The target is a WGR domain-containing protein from Chitinibacteraceae, possibly a single domain of it.

Target sequence: MLFQSEDRWYRIEIDRDLFDLVVIRRWGGRKNKIHGERSQVVSSLAEATALANTYSKKRLKRGYVEINTNGSDHDNRR

Starting minibinder sequence: SFRFKSPEEAVRFMEAILNDPSISSRDKLLIFLGVNASIARGEKNPKKAKLLKQAGKKLQEIIEKNPNLSDKERLKIGRAFIKRVKLILEQNQ

The predicted pose of the binder on its target:
Amino acid sequence: MLFQSEDRWYRIEIDRDLFDLVVIRRWGGRKNKIHGERSQVVSSLAEATALANTYSKKRLKRGYVEINTNGSDHDNRR
Amino acid sequence: SFRFKSPEEAVRFMEAILNDPSISSRDKLLIFLGVNASIARGEKNPKKAKLLKQAGKKLQEIIEKNPNLSDKERLKIGRAFIKRVKLILEQNQ
């Protein structure tokens, strides 16, 4: 999920690696500069989804808009 | 089984084992399973203990399902495992 407000972006990903699920949040600014990242290990897809929804609601409340992405519209974003 | 004064000491031990050229890559991963079991037994937060046990189970499954991994691949897995254990211990729950 990708969110944008002016020059700022915020990305939420549910990633599965060798050791199961992680919710990854990254944020940054112009030219896709990364300003920060947070990762949280979760025990289930349901928990990952609930966290992702919580973070999404917080960004929408701050005036970010969700970029509807199949990954093509804003190729320079993470 | 392993005994540590803290989970931080246990993580430092795994990092030292990872970097020890005298220990085979396979034995490193087996050591990490034992150390992780000790960390999980000592963990008072039940959610963190569950996540540690799940990570250990995944490592054990990887070792069992992939008997022919290269040293490079095993070292990569071992490093990723230590990183996962650190993340679980450090996250706020």
């Amino acid at each position: 999920m990708l969110f944008q407000s002016e020059d700022r972006w915020y990305r939420i990903e549910i990633d599965r690696d060798l050791f199961d699920l992680v919710v990854i949040r990254r944020w940054g600014g112009r030219k896709n500069k990364i300003h920060g990242e947070r990762s949280q290990v979760v025990s289930s897809l349901a928990e990952a989804t609930a966290l992702a929804n919580t973070y999404s609601k917080k960004r929408l409340k701050r005036g970010y808009v969700e970029i509807n992405t199949n990954g093509s519209d804003h190729d320079n974003r993470r | 089984s392993f005994r540590f004064k803290s989970p931080e000491e246990a993580v430092r031990f795994m990092e030292a084992i990872l970097n020890d050229p005298s220990i085979s890559s396979r034995d490193k991963l087996l050591i990490f399973l034992g150390v992780n079991a000790s960390i999980a037994r000592g963990e008072k937060n039940p959610k963190k203990a569950k996540l540690l046990k799940q990570a250990g189970k995944k490592l054990q499954e990887i070792i069992e399902k992939n008997p022919n991994l290269s040293d490079k691949e095993r070292l990569k897995i071992g490093r990723a495992f230590i990183k996962r254990v650190k993340l679980i211990l450090e996250q706020n729950q």

All structures and effects on binding described here were predicted by computer, and none was measured.

Round 1 tested L59K, in helix 3 of the binder, and the result was a predicted loss. Leu59 had rested against the target's Phe19, whereas the lysine variant could not be placed on the target with confidence. A charged amine is probably a poor substitute for a hydrocarbon side chain beside that aromatic ring. The starting design remained the baseline.

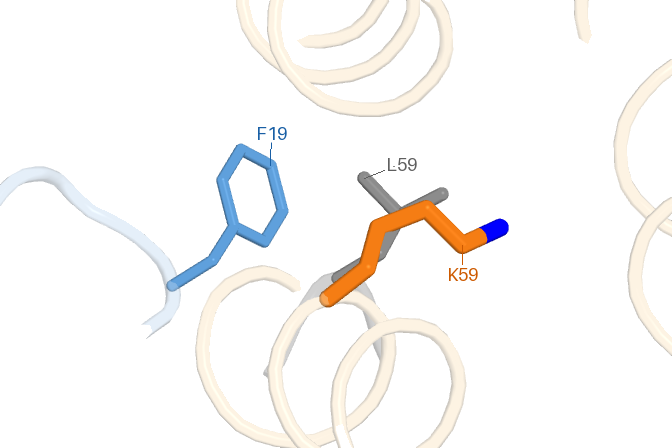
L59K near the target's Phe19, with the old side chain in gray, the new one in orange and target residues in blue. In every panel, a dashed line is a polar contact in that particular model; some don't hold up in repeat predictions, and the text doesn't count them.

Round 2 made K76R in helix 4, which left the ranking about level. Neither lysine nor arginine kept up a contact with the target, and the swap preserved the positive charge. Binder Ile62 lost its contact with the target's Phe19 at no evident cost. The mutation was not kept.

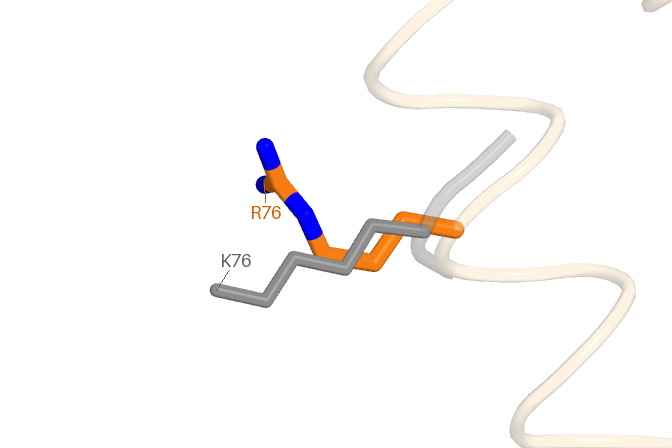
K76R, with no target residue close enough to be drawn.

In round 3, K47S in helix 3 made no appreciable difference to the modelled interaction. The long, charged lysine had no lasting contact with the target, and the small serine found none either. The baseline stood.

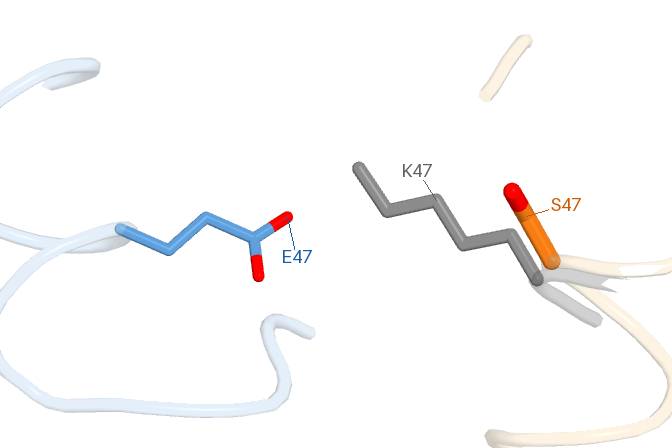
K47S on the binder, shown with the target's Glu47.

F81M, in helix 4, ranked worse in round 4 and was dropped. Binder Phe81 had packed against the target's Phe19, but with methionine there was no reliable model of the complex. Methionine is also hydrophobic, so the loss suggests that the rigid, flat shape of the ring mattered.

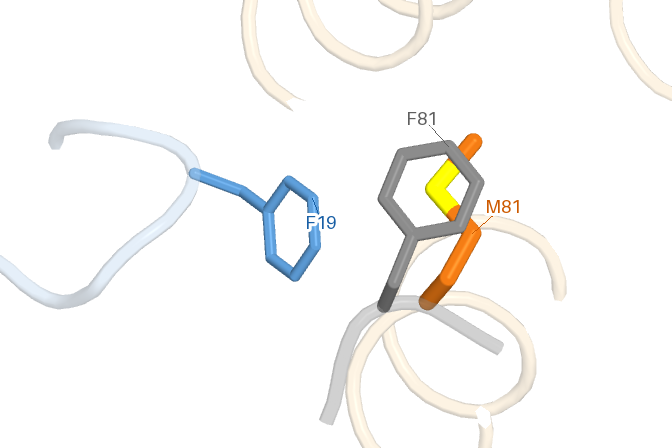
F81M beside the target's Phe19.

Round 5 tried K47Y and produced a large predicted gain. Where lysine had been idle, the binder's Tyr47 lay against the target's Ser43 and Glu47, hydrogen bonding to the backbone of the former and also to the latter. Tyrosine combines a broad ring with a polar tip, which plausibly let it reach and cover a polar patch that neither lysine nor serine had engaged. This design became the baseline.

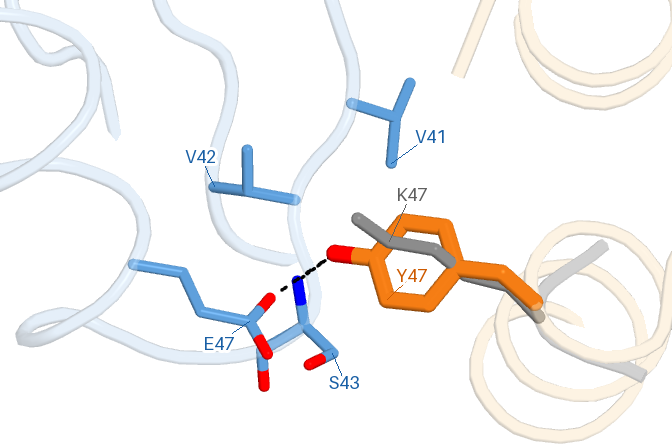
K47Y with the target's Val41, Val42, Ser43 and Glu47.

With F81V in round 6, the modelled interaction got weaker. Valine still touched the target's Phe19, and binder Ala80 began to as well, but helix 3 lost contacts: Lys58 with the target's Asp20, Leu59 with Phe19 and Ile62 with Leu18. Together with the methionine result, this suggested that the full phenyl ring helped the binder fit around that target loop. Phe81 stayed.

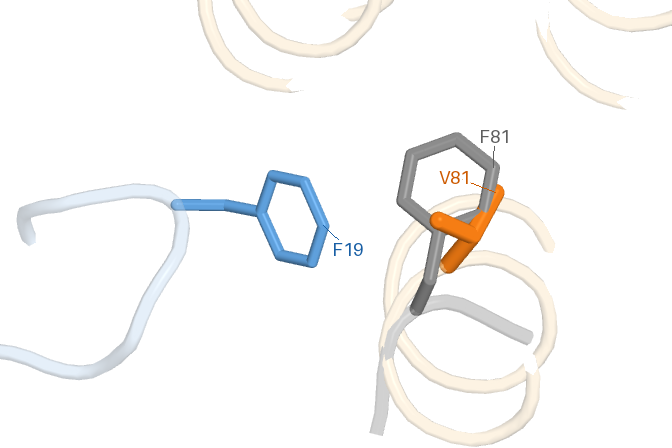
F81V next to the target's Phe19.

Round 7 combined R84H+L87I, both in helix 4, and the pair ranked better. Arg84 had formed a salt bridge with the target's Asp17, hydrogen bonded to the Phe19 backbone and packed on Phe19 and Val41. His84 instead hydrogen bonded to Asp17 and fitted against Asp17, Phe19, Asp20 and Val41. Ile87 kept leucine's contacts with the target's Ser39 and Val41 and added Gln40.

In helix 3, Gln54 traded its contact with the target's Ser43 for a hydrogen bond to Asp20, while Lys58 let go of Asp20 and Ile62 of Leu18. Broader packing may have outweighed the lost salt bridge, although this round alone could not divide the credit. Both mutations entered the baseline.

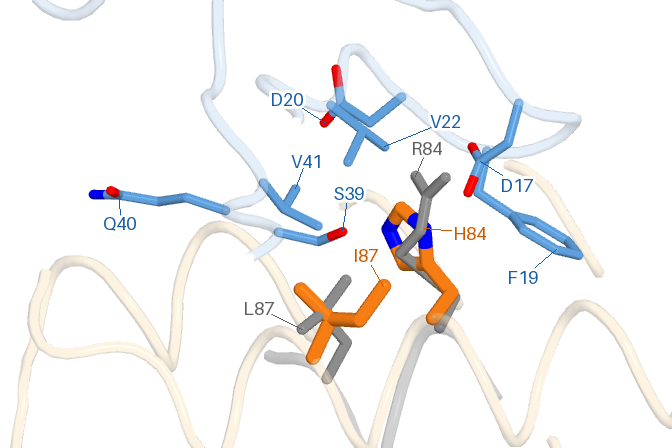
R84H+L87I with the target's Asp17, Phe19, Asp20, Val22, Ser39, Gln40 and Val41.

Round 8 shortened a binder loop residue with Q91N, for a predicted loss. Like glutamine, asparagine touched the target's Gln40 and hydrogen bonded to the backbone of Val41, so the contacts did not explain the difference. Gln91 was retained.

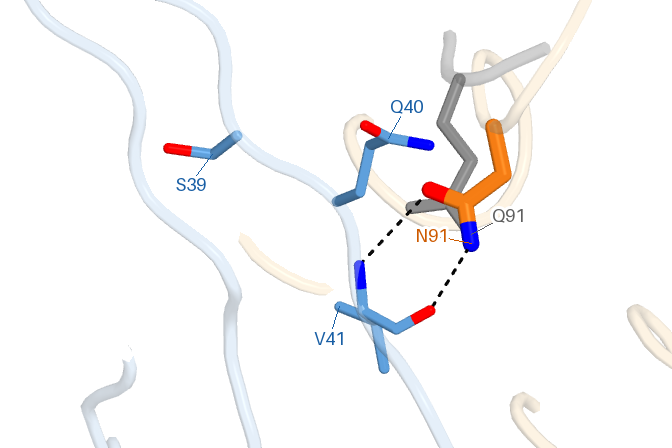
Q91N alongside the target's Ser39, Gln40 and Val41.

K58I, the helix 3 mutation of round 9, weakened the modelled interaction and was discarded. Both lysine and isoleucine leaned on the target's Phe19, leaving no obvious cause in the contacts. Lysine's flexibility, or its charge near an acidic loop, may have been useful. Extra hydrophobicity beside Phe19 was not enough to improve the prediction.

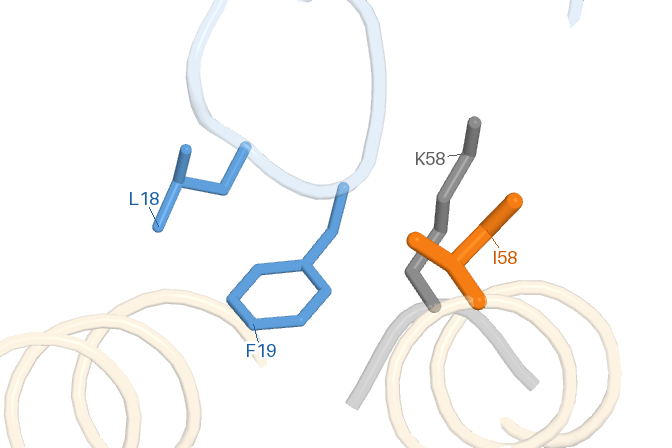
K58I with the target's Leu18 and Phe19.

In round 10, L51Q in helix 3 ranked worse. The binder's Leu51 had spanned the target's Val41, Val42 and Ser43. Glutamine contacted only Val41, though it added a hydrogen bond to that residue's backbone, and binder Tyr47 lost its bond to the target's Ser43 backbone. The new polar contact apparently did not repay the loss of nonpolar coverage, and leucine was kept.

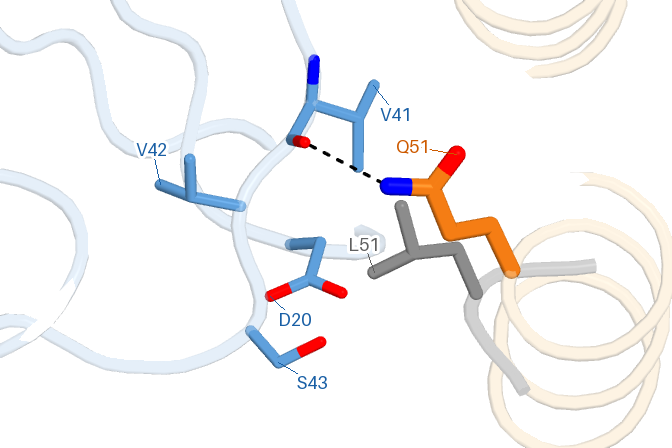
L51Q with the target's Asp20, Val41, Val42 and Ser43.

Round 11 introduced H84Q, and the predicted loss was large. Glutamine stayed against the target's Phe19 and Val41 but gave up histidine's hydrogen bond to Asp17 and its packing on Asp17 and Asp20. Binder Gln54 also lost its bond to the target's Asp20, while Gln91 picked up packing on Val41. A flexible amide seemed unable to serve both the acidic and the nonpolar neighbors as the ring had. The baseline kept His84.

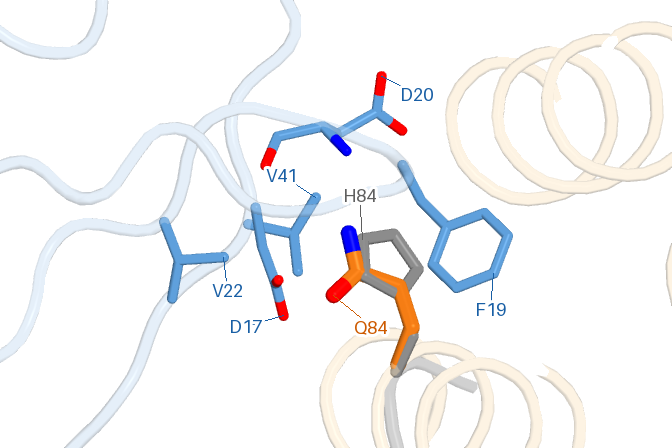
H84Q among the target's Asp17, Phe19, Asp20, Val22 and Val41.

Y47V+I88Y, spanning helices 3 and 4, ranked far worse in round 12. The variant had no dependable placement on the target, so its contacts could not be read. Valine lacks the reach and hydroxyl with which binder Tyr47 had engaged the target's Ser43 and Glu47, and a tyrosine at 88 may have crowded the spot where isoleucine met the target's Val41. Either or both could have been responsible, and neither was carried forward.

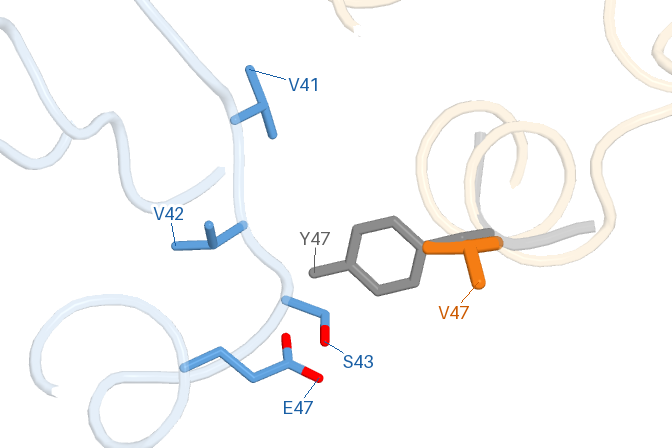
Y47V, with the variant laid onto the earlier design's pose, near the target's Val41, Val42, Ser43 and Glu47.

In round 13, Q54R in helix 3 made the modelled interaction stronger. Glutamine had offered a hydrogen bond to the target's Asp20. Arginine turned this into a salt bridge, and also lay against Ser43 and hydrogen bonded to its backbone. Its length and positively charged, hydrogen-donating head probably suited it to linking these separate target loops. Arg54 joined the baseline.

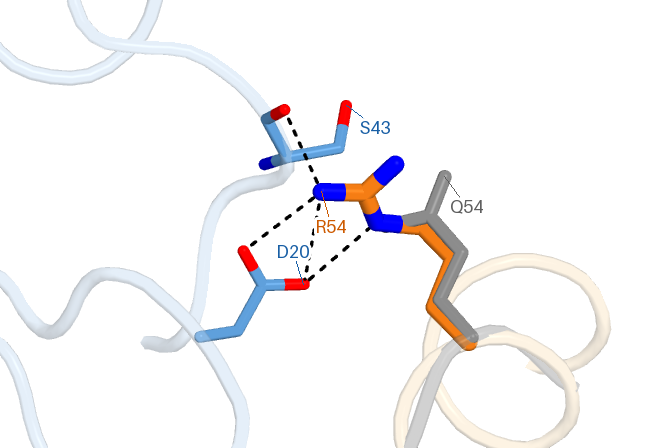
Q54R with the target's Asp20 and Ser43.

Round 14 repeated H84Q, now alongside Arg54, and again brought a large predicted loss. Glutamine kept the target's Phe19 and Val41 and found a hydrogen bond to the Asp20 backbone, but no longer engaged Asp17. Binder Tyr47 lost its bond to the target's Ser43 backbone and its packing on Glu47.

New contacts appeared elsewhere: binder Lys58 formed a salt bridge with the target's Asp20, Ile77 met Leu18, and Ala80 met Phe19. They did not compensate, which reinforced the case for histidine, and the baseline was unchanged.

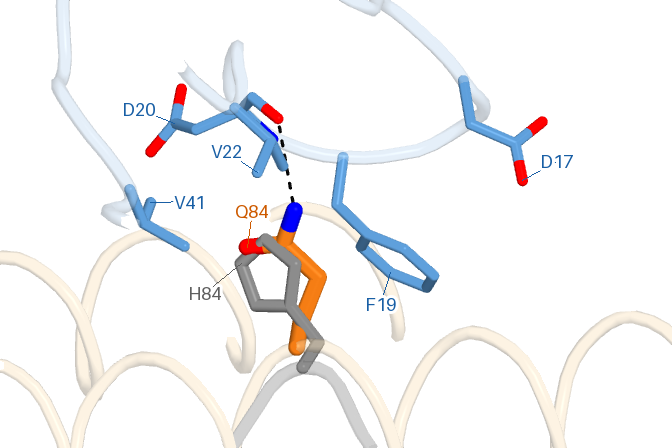
H84Q shown with the target's Asp17, Phe19, Asp20, Val22 and Val41.

I62L in helix 3 was essentially neutral in the predictions of round 15. Isoleucine had packed on the target's Phe19, while leucine only grazed Leu18 and Phe19. Close packing from this position therefore seemed less important than that from binder Phe81. The mutation was not adopted.

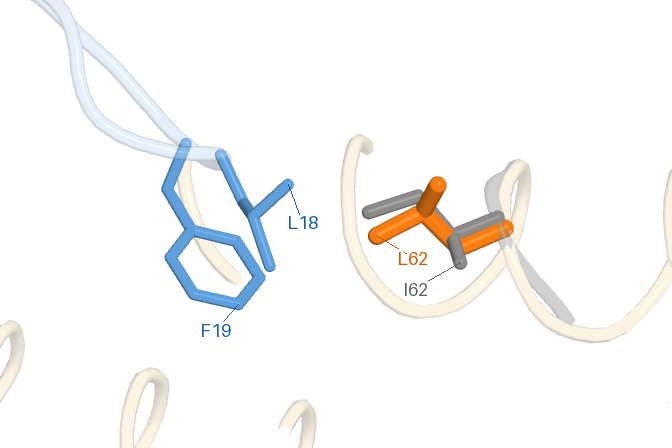
I62L near the target's Leu18 and Phe19.

Round 16 paired R54Q+I77V, which ranked worse and was set aside. Binder position 54 fell back to a hydrogen bond with the target's Asp20, without the salt bridge or the Ser43 contacts. In helix 4, valine skimmed the target's Leu18 and Phe19 just as isoleucine had. Round 13 made the loss of arginine the likelier cause, though I77V was not tested alone.

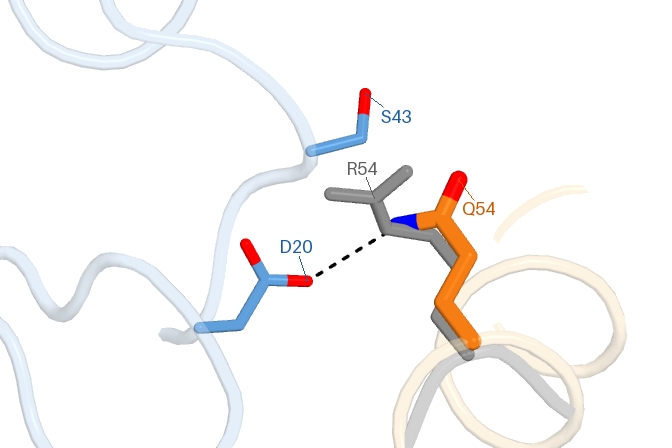
R54Q with the target's Asp20 and Ser43.

In round 17, H84R restored the starting residue, and the modelled interaction became much weaker. Arginine regained its salt bridge with the target's Asp17 and its bond to the Phe19 backbone, and still touched Phe19 and Val41, but lacked histidine's packing on Asp17 and Asp20. Binder Ile87 lost the target's Gln40, while Ile62 gained Leu18 and Gln91 gained packing on Val41.

Since both arginine and glutamine fell well short, the fit of the compact ring appeared to matter more than a salt bridge. The result also pointed to His84 as an important part of the gain in round 7, and it remained in the baseline.

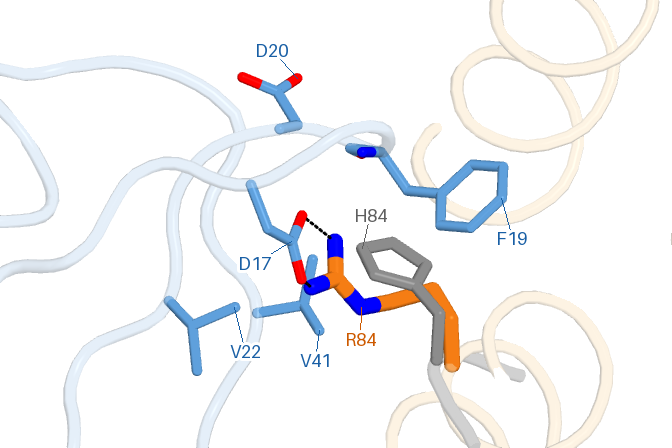
H84R among the target's Asp17, Phe19, Asp20, Val22 and Val41.

Round 18 placed a negative charge in helix 4 with A80E, and the ranking hardly moved. Alanine and glutamate both made only glancing contact with the target's Leu18 and Phe19, so the position was probably peripheral enough to tolerate the charge. Ala80 stayed.

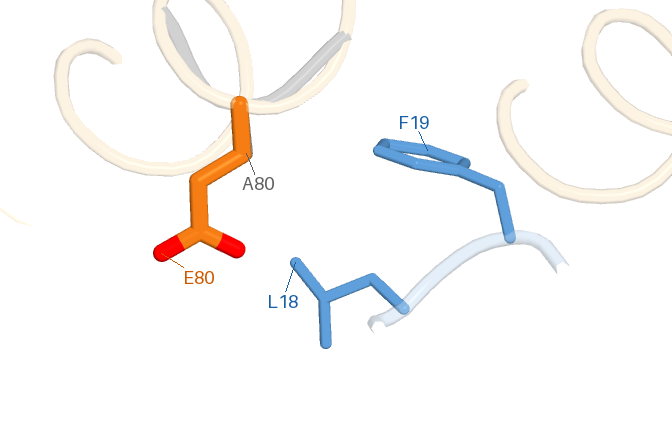
A80E near the target's Leu18 and Phe19.

Y47L+K50P, both in helix 3, gave a predicted loss in round 19. Leucine, which has no hydroxyl, kept none of tyrosine's contacts with the target's Ser43 and Glu47, and proline lost lysine's faint touch on Ser43. Nearby, binder Leu51 came away from the target's Val42, and Arg54 lost its bond to the Ser43 backbone. Proline can distort a helix, so that effect could not be separated from the removal of tyrosine. Neither mutation was kept.

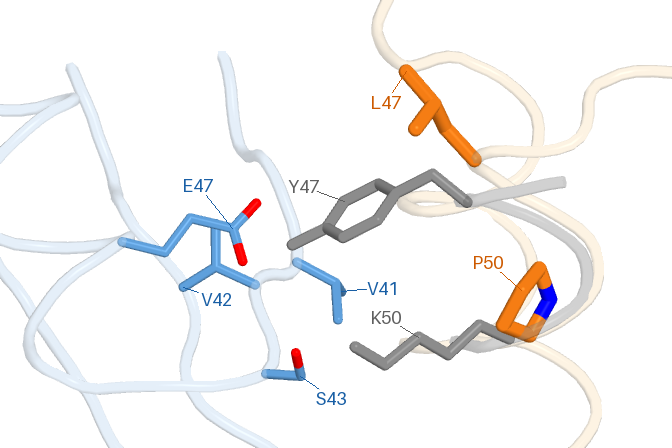
Y47L+K50P with the target's Val41, Val42, Ser43 and Glu47.

The best design overall was the baseline reached in round 13, carrying K47Y+Q54R+R84H+L87I. It ranked far better than the start, and its interface was predicted with confidence.

Final sequence: SFRFKSPEEAVRFMEAILNDPSISSRDKLLIFLGVNASIARGEKNPYKAKLLKRAGKKLQEIIEKNPNLSDKERLKIGRAFIKHVKIILEQNQ

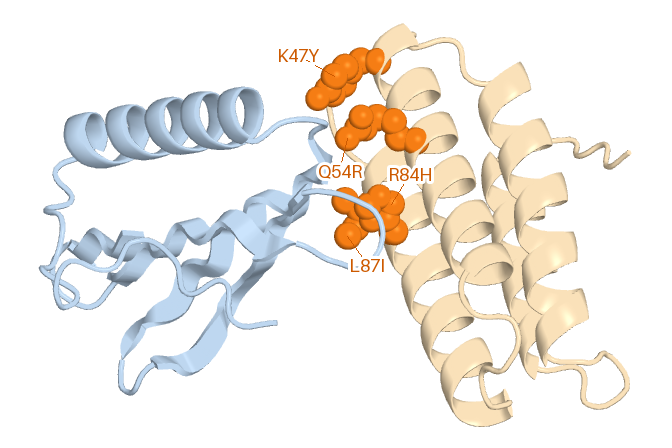
The whole final complex, with the target in pale blue, the binder in pale orange and side chains that differ from the start as orange spheres.

The predictions favored a binder that covered the target's Phe19 and Val41 with close packing and met the surrounding acidic residues with hydrogen bond donors. Around Phe19, they preferred an aromatic ring at binder position 81, leucine at 59 and lysine at 58, with either isoleucine or leucine tolerated at 62. Along the target's Ser39 to Ser43, nonpolar Leu51, Ile87 and Ile88 supplied the packing, and Gln91 bonded to the Val41 backbone. The separate contributions of Ile87 and Ile88 were not established.

The clearest preferences were for binder side chains that did several jobs at once. His84 bonded to the target's Asp17 while touching both Phe19 and Val41, Tyr47 joined the target's Ser43 backbone to Glu47, and Arg54 linked Asp20 to Ser43.

The predictions disfavored lysine at binder position 59, glutamine at 51, methionine or valine at 81, isoleucine at 58, asparagine at 91 and, most sharply, glutamine or arginine at 84. Both variants that replaced Tyr47 with an aliphatic residue also ranked worse, though each carried a second mutation. The changes tried at 76 and 80 made little difference. An added hydrogen bond or salt bridge tended to improve the predicted binding only when the packing around it survived.